Designing a minibinder against a GCN5-related N-acetyltransferase

The target, a GCN5-related N-acetyltransferase from Actinomycetes, possibly one domain of a larger protein: MVTVRPATPADADELLRLRILLFSSINRPGFSDPEWRVNARESFAAELADPEGIIRAFVVDKPDAEGLASCAVAFLHRRVPGPGNPTGRGAHIGSVATDPDYRRRGYARACMDAIVEWCREHDLRRVELRASAEAEPMYQAMGFQRTPDPAMTLNLDGNR

The starting minibinder: SEEEEEELDRLAEELEEQLQAAKDAGDEDALVAILEANEEFIEQLDADFFADFPELAPLLTYAYDIRQRRRQQ

The predicted pose of the binder on its target:
């Protein structure tokens, strides 16, 4: 049986560690940079402490040691209402990570199930994410569908 | 357990083989049927599992895309 719990501000350091592992595993440029790491820790701690905070996270504790085995982190947002999202409220899942020593135990799926259930209970009708190739079928099995148009990004920190 | 992990590996290999054969045959009905017949097994799996089966993940994505397209028709 997998026990999933909501994260608290006390989990901020471990949430950061798992986020670093995630970015390292996909060779995300800049994963070693200290500024985002400090800011991320502060964001986890502050947003999880704030009842109006925009971060919700669900975690699995390591069964045999201190620390987190897995997490899933949602960033809550609002948009102007439209077809299919009449309240304009939604969530973006931005950090799904499992400690390498605790892989293949269904922990990532369990955390994701908890986030989706939380969203349903709070009438969030749109849950979004970006899927890596290895994660995509898990999300499809959960009912996530590929959008018809690609997501696009403009990086403005490189002004030349 | 180790026995449960070995059973998951065996089922994943069987699923991969079935999906590959149906895809090679161009049989979209078979692809969807395989997904539906294996729904409970697939729901036990997560991204960490699929990392160990790099050929299975794209086969599942392919089959899910077909099912999604057909459900929208």

All structures and binding outcomes here are computed, and none has been measured. The binder has 73 residues, so any higher residue number belongs to the target.

The site has two parts. One is an arginine-rich target loop, Arg103 to Gly106, with the helix that follows it. It faces Glu5 and Asp9 of the binder's first helix, Glu43 of its second, Asp46 in a loop, and Asp48, Phe49 and Asp52 of its third helix. The other is the target helix from Ala135 to Ala141, flanked by Glu134, Gln145 and Arg146, which faces the binder's third and fourth helices. Each variant is compared with the working design, the best so far, which is initially the starting sequence.

What happens with D46G/F50M/Y64Q/Q68S?

Result: Predicted binding is much weaker. In the working design, Asp46 rests against Ala108, Phe50 covers Pro137 and Met138, Tyr64 lies over Gln140 and Ala141, and Gln68 meets Gln145. The variant cannot be placed reliably, so its contacts are unknown. Losing two aromatic rings could strip cover from the target helix, but the four edits cannot be judged separately.

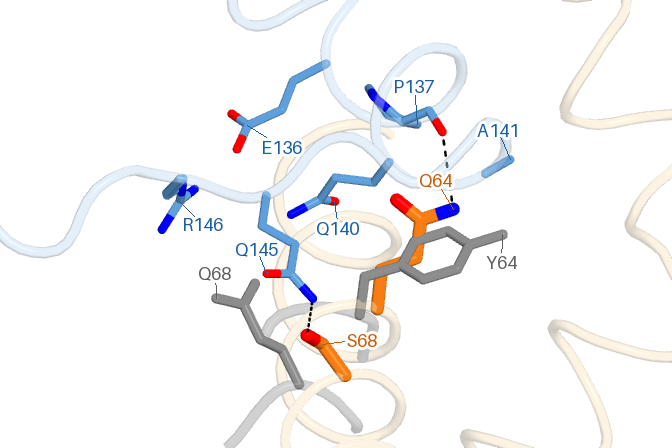
Y64Q/Q68S near the target's Gln140, Ala141 and Gln145, with old side chains gray, new ones orange and target residues blue. Only one of the repeated predictions is pictured each time, with dashes for its possible hydrogen bonds; the discussion ignores those that don't recur across predictions.

How does E43Y/A47R/T61K compare?

Result: The variant is predicted to bind more weakly, and its position is uncertain. The edits affect Glu43, which has a backbone hydrogen bond with Arg109; Ala47, which sits against Ala135; and Thr61, which touches Glu136 and hydrogen bonds to Gln140. Each replacement is larger, and two bring positive charge to a site already rich in arginine. Crowding and repulsion are both plausible.

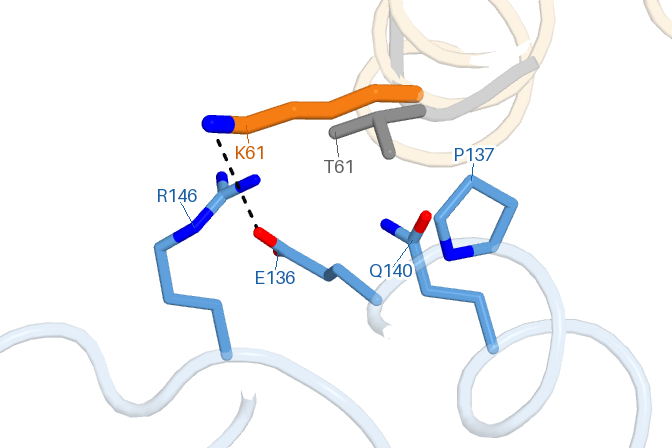
T61K beside the target's Glu136, Gln140 and Arg146.

And F53Y/T61R?

Result: Predicted binding weakens, with no dependable pose. Phe53, in a binder loop, has no lasting target contact, so suspicion falls more on the edit to Thr61 in the fourth helix. Arginine might pair with Glu136, but it is much longer than threonine and shares the charge of nearby Arg146.

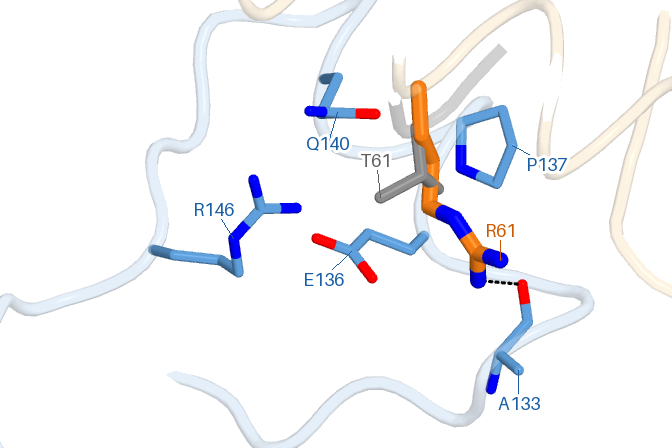
T61R with the target's Glu136, Gln140 and Arg146.

What does E5D/F50Y do?

Result: Predicted binding is about the same, and the edits are not kept. Glu5 lies against Arg104 and forms a salt bridge with it, whereas the shorter Asp5 makes a backbone hydrogen bond. Tyr50 keeps Phe50's contact with Pro137 but exchanges Met138 for Glu134. Both edits preserve the general chemistry and appear to trade comparable contacts.

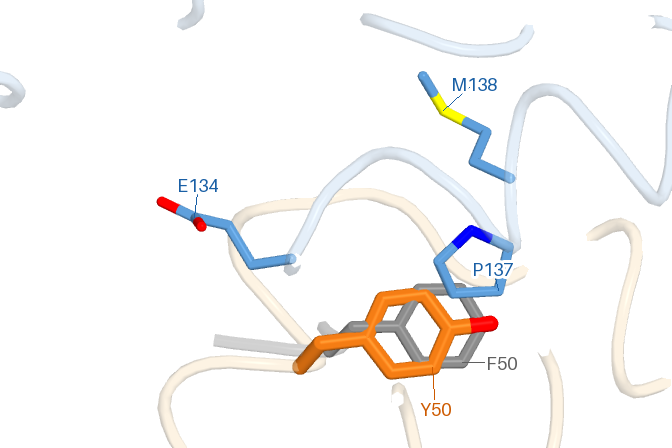
F50Y among the target's Glu134, Pro137 and Met138.

Where does E43Q/A57S/T61R/Y64I lead?

Result: Binding is predicted to be far weaker, and the model settles on no clear arrangement. Besides altering Glu43 near Arg109, the variant changes three fourth-helix residues. Serine puts a polar group where Ala57 meets the nonpolar Pro137, arginine again displaces Thr61 from Gln140, and isoleucine lacks the flat face that Tyr64 offers Gln140 and Ala141. Any of these could contribute.

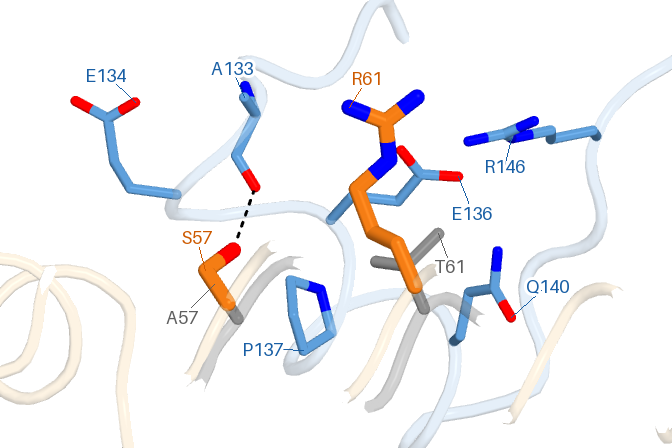
A57S/T61R near the target's Glu136, Pro137, Gln140 and Arg146.

What about E5S/F53I?

Result: There is little change in predicted binding, and the working design stays. Ser5 replaces the salt bridge to Arg104 with a hydrogen bond, while Ile53, like Phe53, makes no persistent target contact. A charge at position 5 seems dispensable, perhaps because the binder's Asp9 and Asp52 also pair with Arg104.

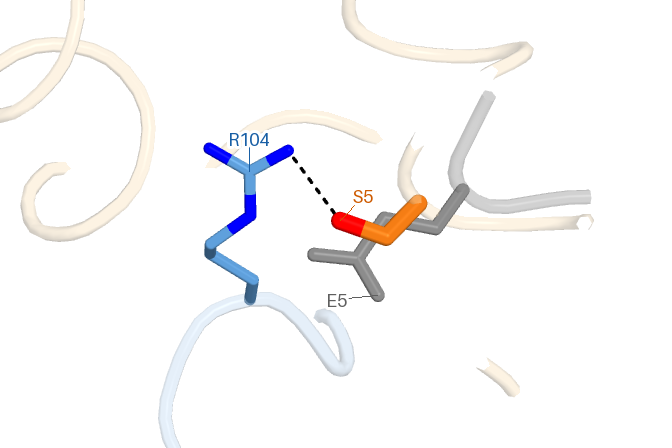
E5S next to the target's Arg104.

How does E5Q/L45Q fare?

Result: Predicted binding is essentially level, so these edits are also set aside. Gln5 lacks glutamate's charge but still lies along Arg104 and hydrogen bonds to it. In the binder loop, Gln45 only grazes Arg109 and Met138, as Leu45 does. Elsewhere, binder Asp48 gains contact with Arg104 and Ala51 with Glu134, and Asp65 is no longer close to the like-charged Glu136, all without a clear net benefit.

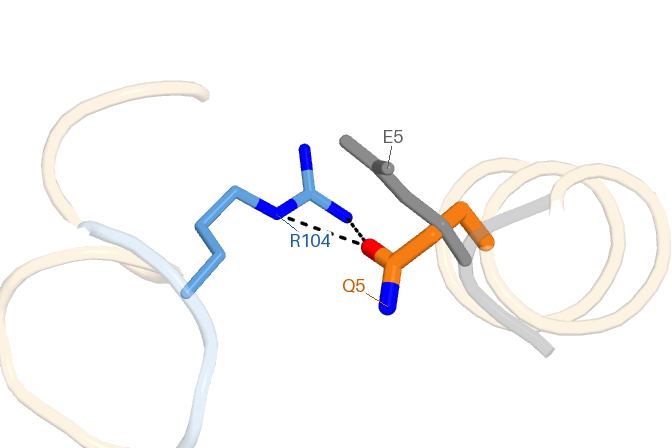
E5Q next to the target's Arg104.

What follows from D46L/D48T?

Result: Predicted binding is much weaker, and no trustworthy pose emerges. Asp46 ordinarily meets Ala108, while Asp48 lies against Thr98 and Arg103, with a hydrogen bond to the former and a backbone hydrogen bond with the latter. Removing two negative charges beside an arginine-rich loop is a likely cause, though the share of each is unknown.

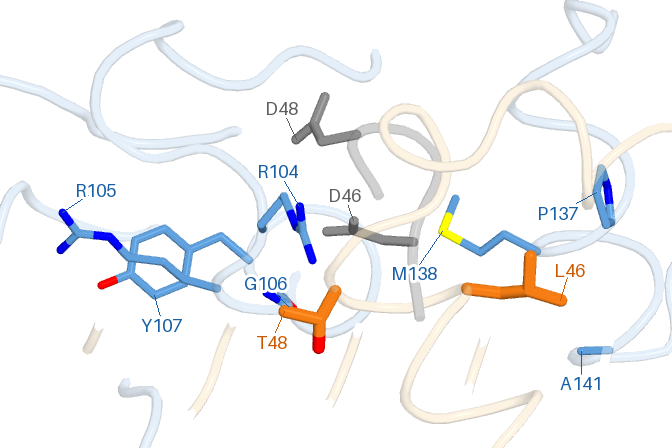
D46L/D48T, with the variant laid onto the earlier design's pose, near the target's Arg104, Gly106 and Tyr107.

What is the effect of D46N/F49L/D52N?

Result: Again the prediction is for far weaker binding, with the binder's placement unresolved. Leucine replaces the Phe49 ring against Arg104. Asparagine is nearly the shape of aspartate but neutral, so it removes the charge at position 46 near Ala108 and cannot reproduce Asp52's salt bridges to Arg103 and Arg104. This suggests that shape alone is insufficient here.

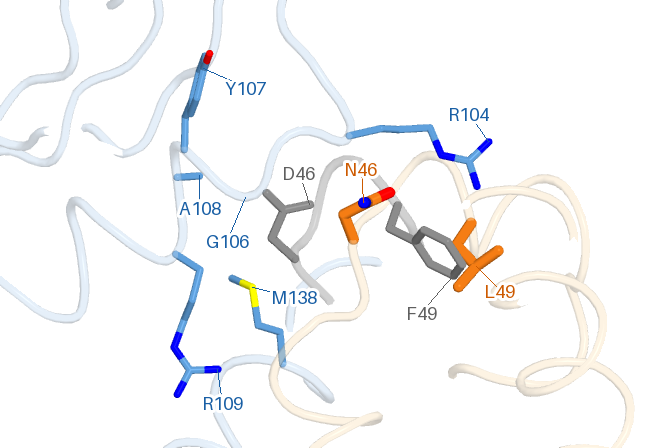
D46N/F49L near the target's Arg104, Gly106 and Ala108.

How about F50W/T61K?

Result: Much weaker binding is predicted, without a reliable model of the complex. Tryptophan may be too large for Phe50's place over Pro137 and Met138. Lysine, meanwhile, replaces Thr61 beside Glu136 and Gln140. Every variant with a long, positive residue at 61 has lost ground, although always in the company of other edits.

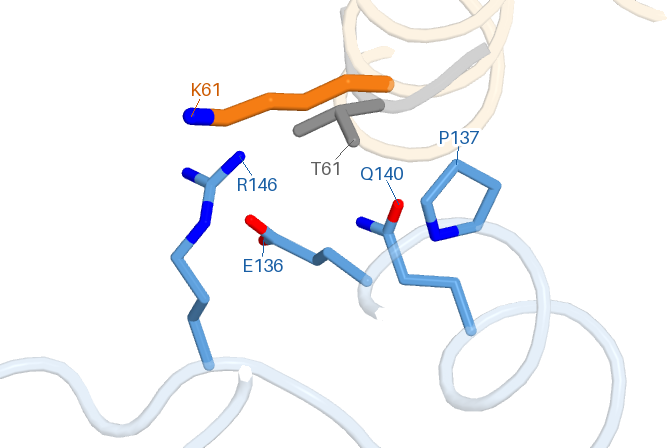
T61K near the target's Glu136, Gln140 and Arg146.

What happens with E43N/D65E?

Result: Predicted binding is stronger, and this variant becomes the working design. Asn43 keeps the backbone hydrogen bond with Arg109 and now also rests against that residue. Glu65 retains Asp65's hydrogen bond to Gln140 and salt bridge to Arg146, and its extra methylene may be what lets it lie along Arg146. It remains near the like-charged Glu136, with which Thr61 loses contact. A closer fit to either arginine could explain the gain.

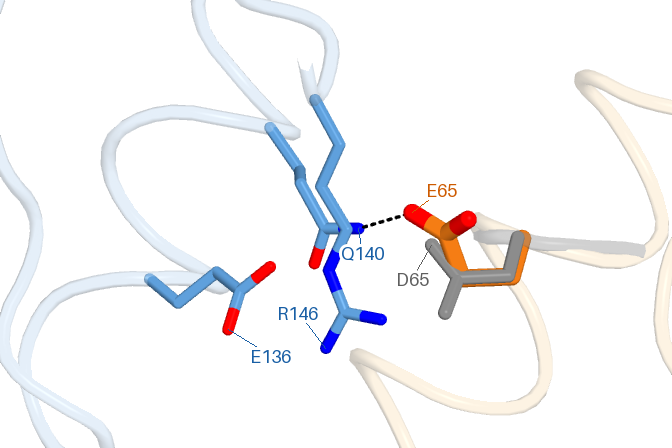
D65E with the target's Glu136, Gln140 and Arg146.

What does F49V/P58A do?

Result: Predicted binding strengthens, and both edits are carried forward. Val49 still meets Arg104, while position 58 has no regular target contact before or after. The new contacts arise nearby: Asp46 hydrogen bonds to the Gly106 backbone, and Asp48 gains a salt bridge to Arg103 and a hydrogen bond to the Arg104 backbone. The smaller valine may let the target loop approach, or alanine may steady the fourth helix.

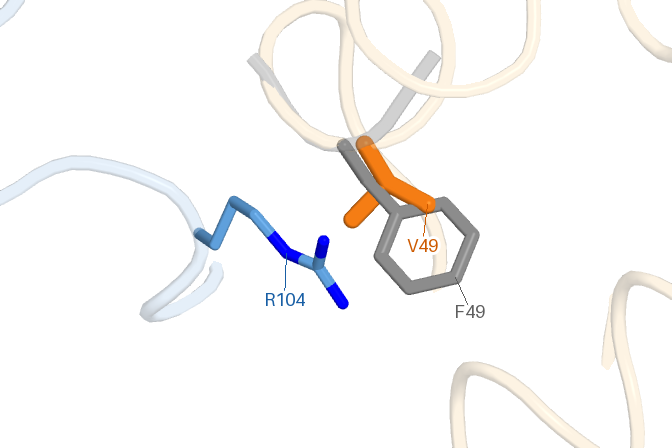
F49V against the target's Arg104.

How does L8Y/D48W/V49E/F53E compare?

Result: It is predicted to bind much more weakly. Tyr8 makes fuller contact with Arg104 than Leu8 does, Glu49 adds a salt bridge to it, and Glu53 loses Phe53's faint touch. Trp48 lies against the target's Leu21, Ser25, Pro100 and Arg103 but gives up Asp48's salt bridge and hydrogen bonds. The links from Asn43 to Arg109, Asp46 to Gly106 and Asp52 to Arg104 also disappear. The new contacts, including others from binder Gln44 and Asp46, apparently cannot make up for the disrupted polar network.

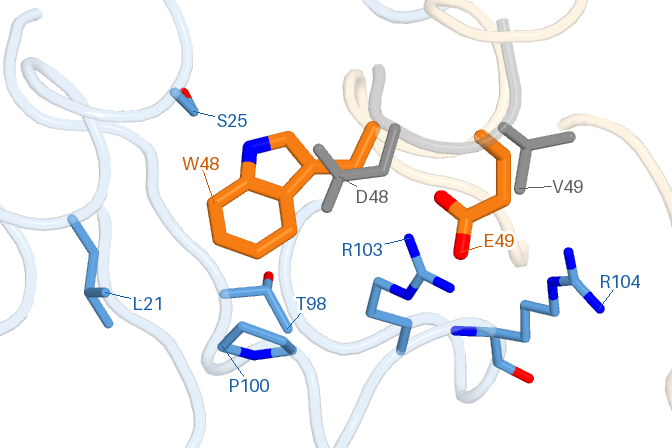
D48W/V49E, with the old binder laid onto the new pose, near the target's Leu21, Ser25, Pro100, Arg103 and Arg104.

And E5D/D9E/Y64K?

Result: Predicted binding is far weaker, and the pose is uncertain. Glu5 now only brushes Arg104, while Asp9 forms a salt bridge with it; both edits there preserve charge. Lysine is the more drastic change, replacing Tyr64's ring over Gln140 and Ala141 with a flexible, charged chain. It is the likelier culprit, though the longer Glu9 cannot be excluded.

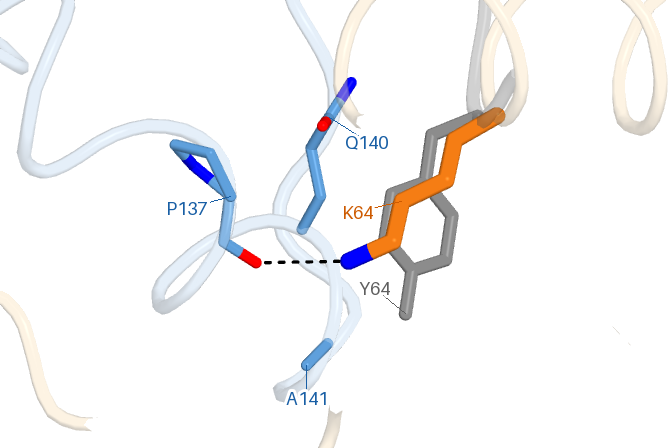
Y64K near the target's Pro137, Gln140 and Ala141.

What comes of E5D/D46P?

Result: The variant shows much weaker predicted binding. Asp5 gains a salt bridge and a backbone hydrogen bond with Arg104. Pro46, however, touches Arg104 and Gly106 in place of Ala108 and Met138, and loses Asp46's hydrogen bond to the Gly106 backbone. Asp48 also loses its salt bridge to Arg103, and Ala47 meets Met138 instead of Phe50 doing so. Since E5D was tolerated earlier, the rigid, uncharged proline is probably responsible.

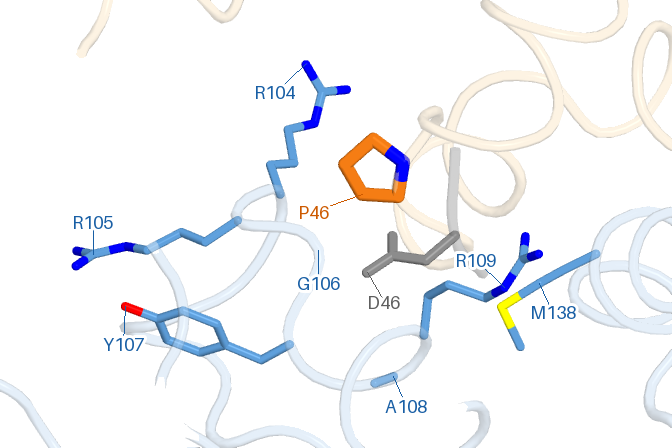
D46P near the target's Arg104, Gly106, Ala108 and Met138.

How does L8H/Y64E fare?

Result: Predicted binding is much weaker, with no convincing placement on the target. Leu8 has only marginal contact with Arg104, whereas Tyr64 covers Gln140 and Ala141. Variants with either charge at 64 have now done poorly, as have those with glutamine or isoleucine, which points to the missing ring as a shared problem.

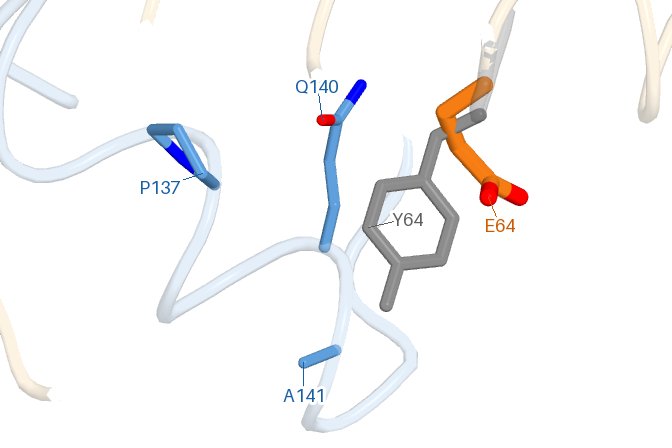
Y64E near the target's Pro137, Gln140 and Ala141.

What about L8Q/F53H/L60V/Y64F?

Result: Stronger binding is predicted, and all four edits enter the working design. Gln8 turns a glancing contact with Arg104 into a hydrogen bond, while His53 gives up Phe53's slight touch on that arginine. Val60 keeps Leu60's contact with Pro137, and Ala47 gains one with Met138. Phe64 still covers Gln140 and Ala141, suggesting that the tyrosine hydroxyl is unnecessary. No single edit can take the credit.

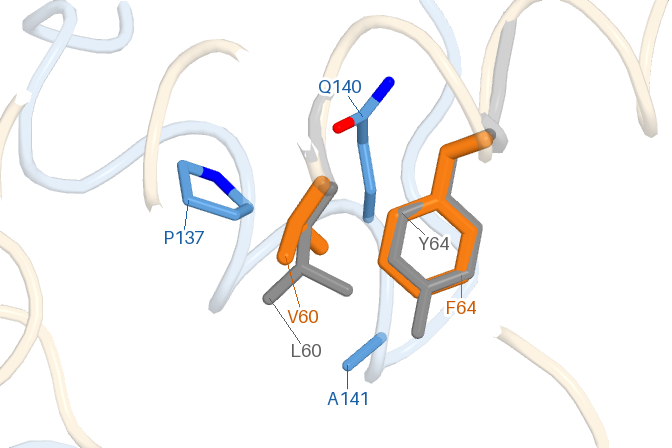
L60V/Y64F against the target's Pro137, Gln140 and Ala141.

What happens with E5D/F50Y/T61S?

Result: Predicted binding is stronger, and the edits are kept. Asp5 adds a salt bridge to Glu5's contacts with Arg104, and Tyr50 reaches Glu134 while retaining Pro137 and Met138. Thr61 lies against Glu136 and Gln140 but hydrogen bonds only to Gln140; the smaller Ser61 hydrogen bonds to both and to Arg146. E5D/F50Y made little difference earlier, which hints at serine's importance, but the surrounding sequence has since changed.

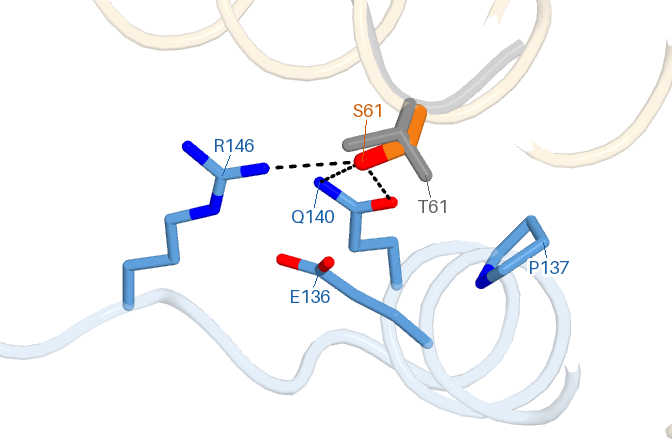
T61S among the target's Glu136, Gln140 and Arg146.

This last variant is the best overall, predicted to bind far more strongly than the start, with a confidently modelled interface. It combines E43N/D65E, F49V/P58A, L8Q/F53H/L60V/Y64F and E5D/F50Y/T61S.

The final sequence: SEEEDEEQDRLAEELEEQLQAAKDAGDEDALVAILEANEEFINQLDADVYADHPELAALVSYAFEIRQRRRQQ

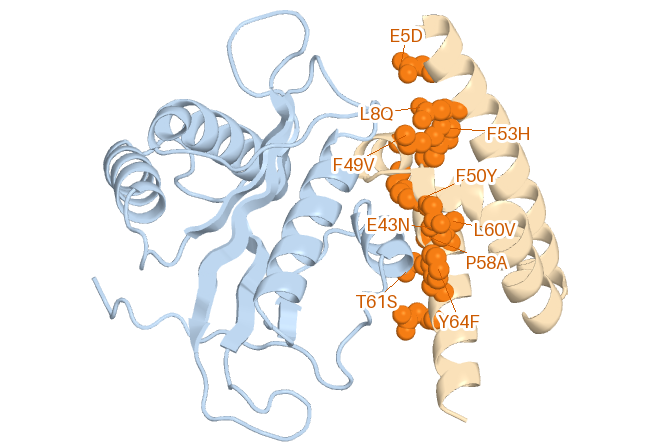
The final complex, with the target pale blue, the binder pale orange and side chains that differ from the start as orange spheres.

What, then, does this target want? At Arg103, Arg104 and Gly106, the predictions favor short acidic side chains: binder Asp46, Asp48 and Asp52, supported by Asp9. Gln8 and a compact Val49 also suit Arg104, position 5 accepts several polar residues, and Asn43 meets Arg109.

Along the target helix from Ala135 to Ala141, the predictions favor phenylalanine or tyrosine at binder positions 50 and 64, with compact nonpolar residues at 47, 57 and 60. A small hydroxyl side chain at 61 and glutamate at 65 suit the polar edge around Gln140 and Arg146.

They argue against replacing the aspartates at 46, 48 and 52, putting lysine or arginine at 61, or losing the ring at 64. Each of these lessons is an inference from edits made in combination.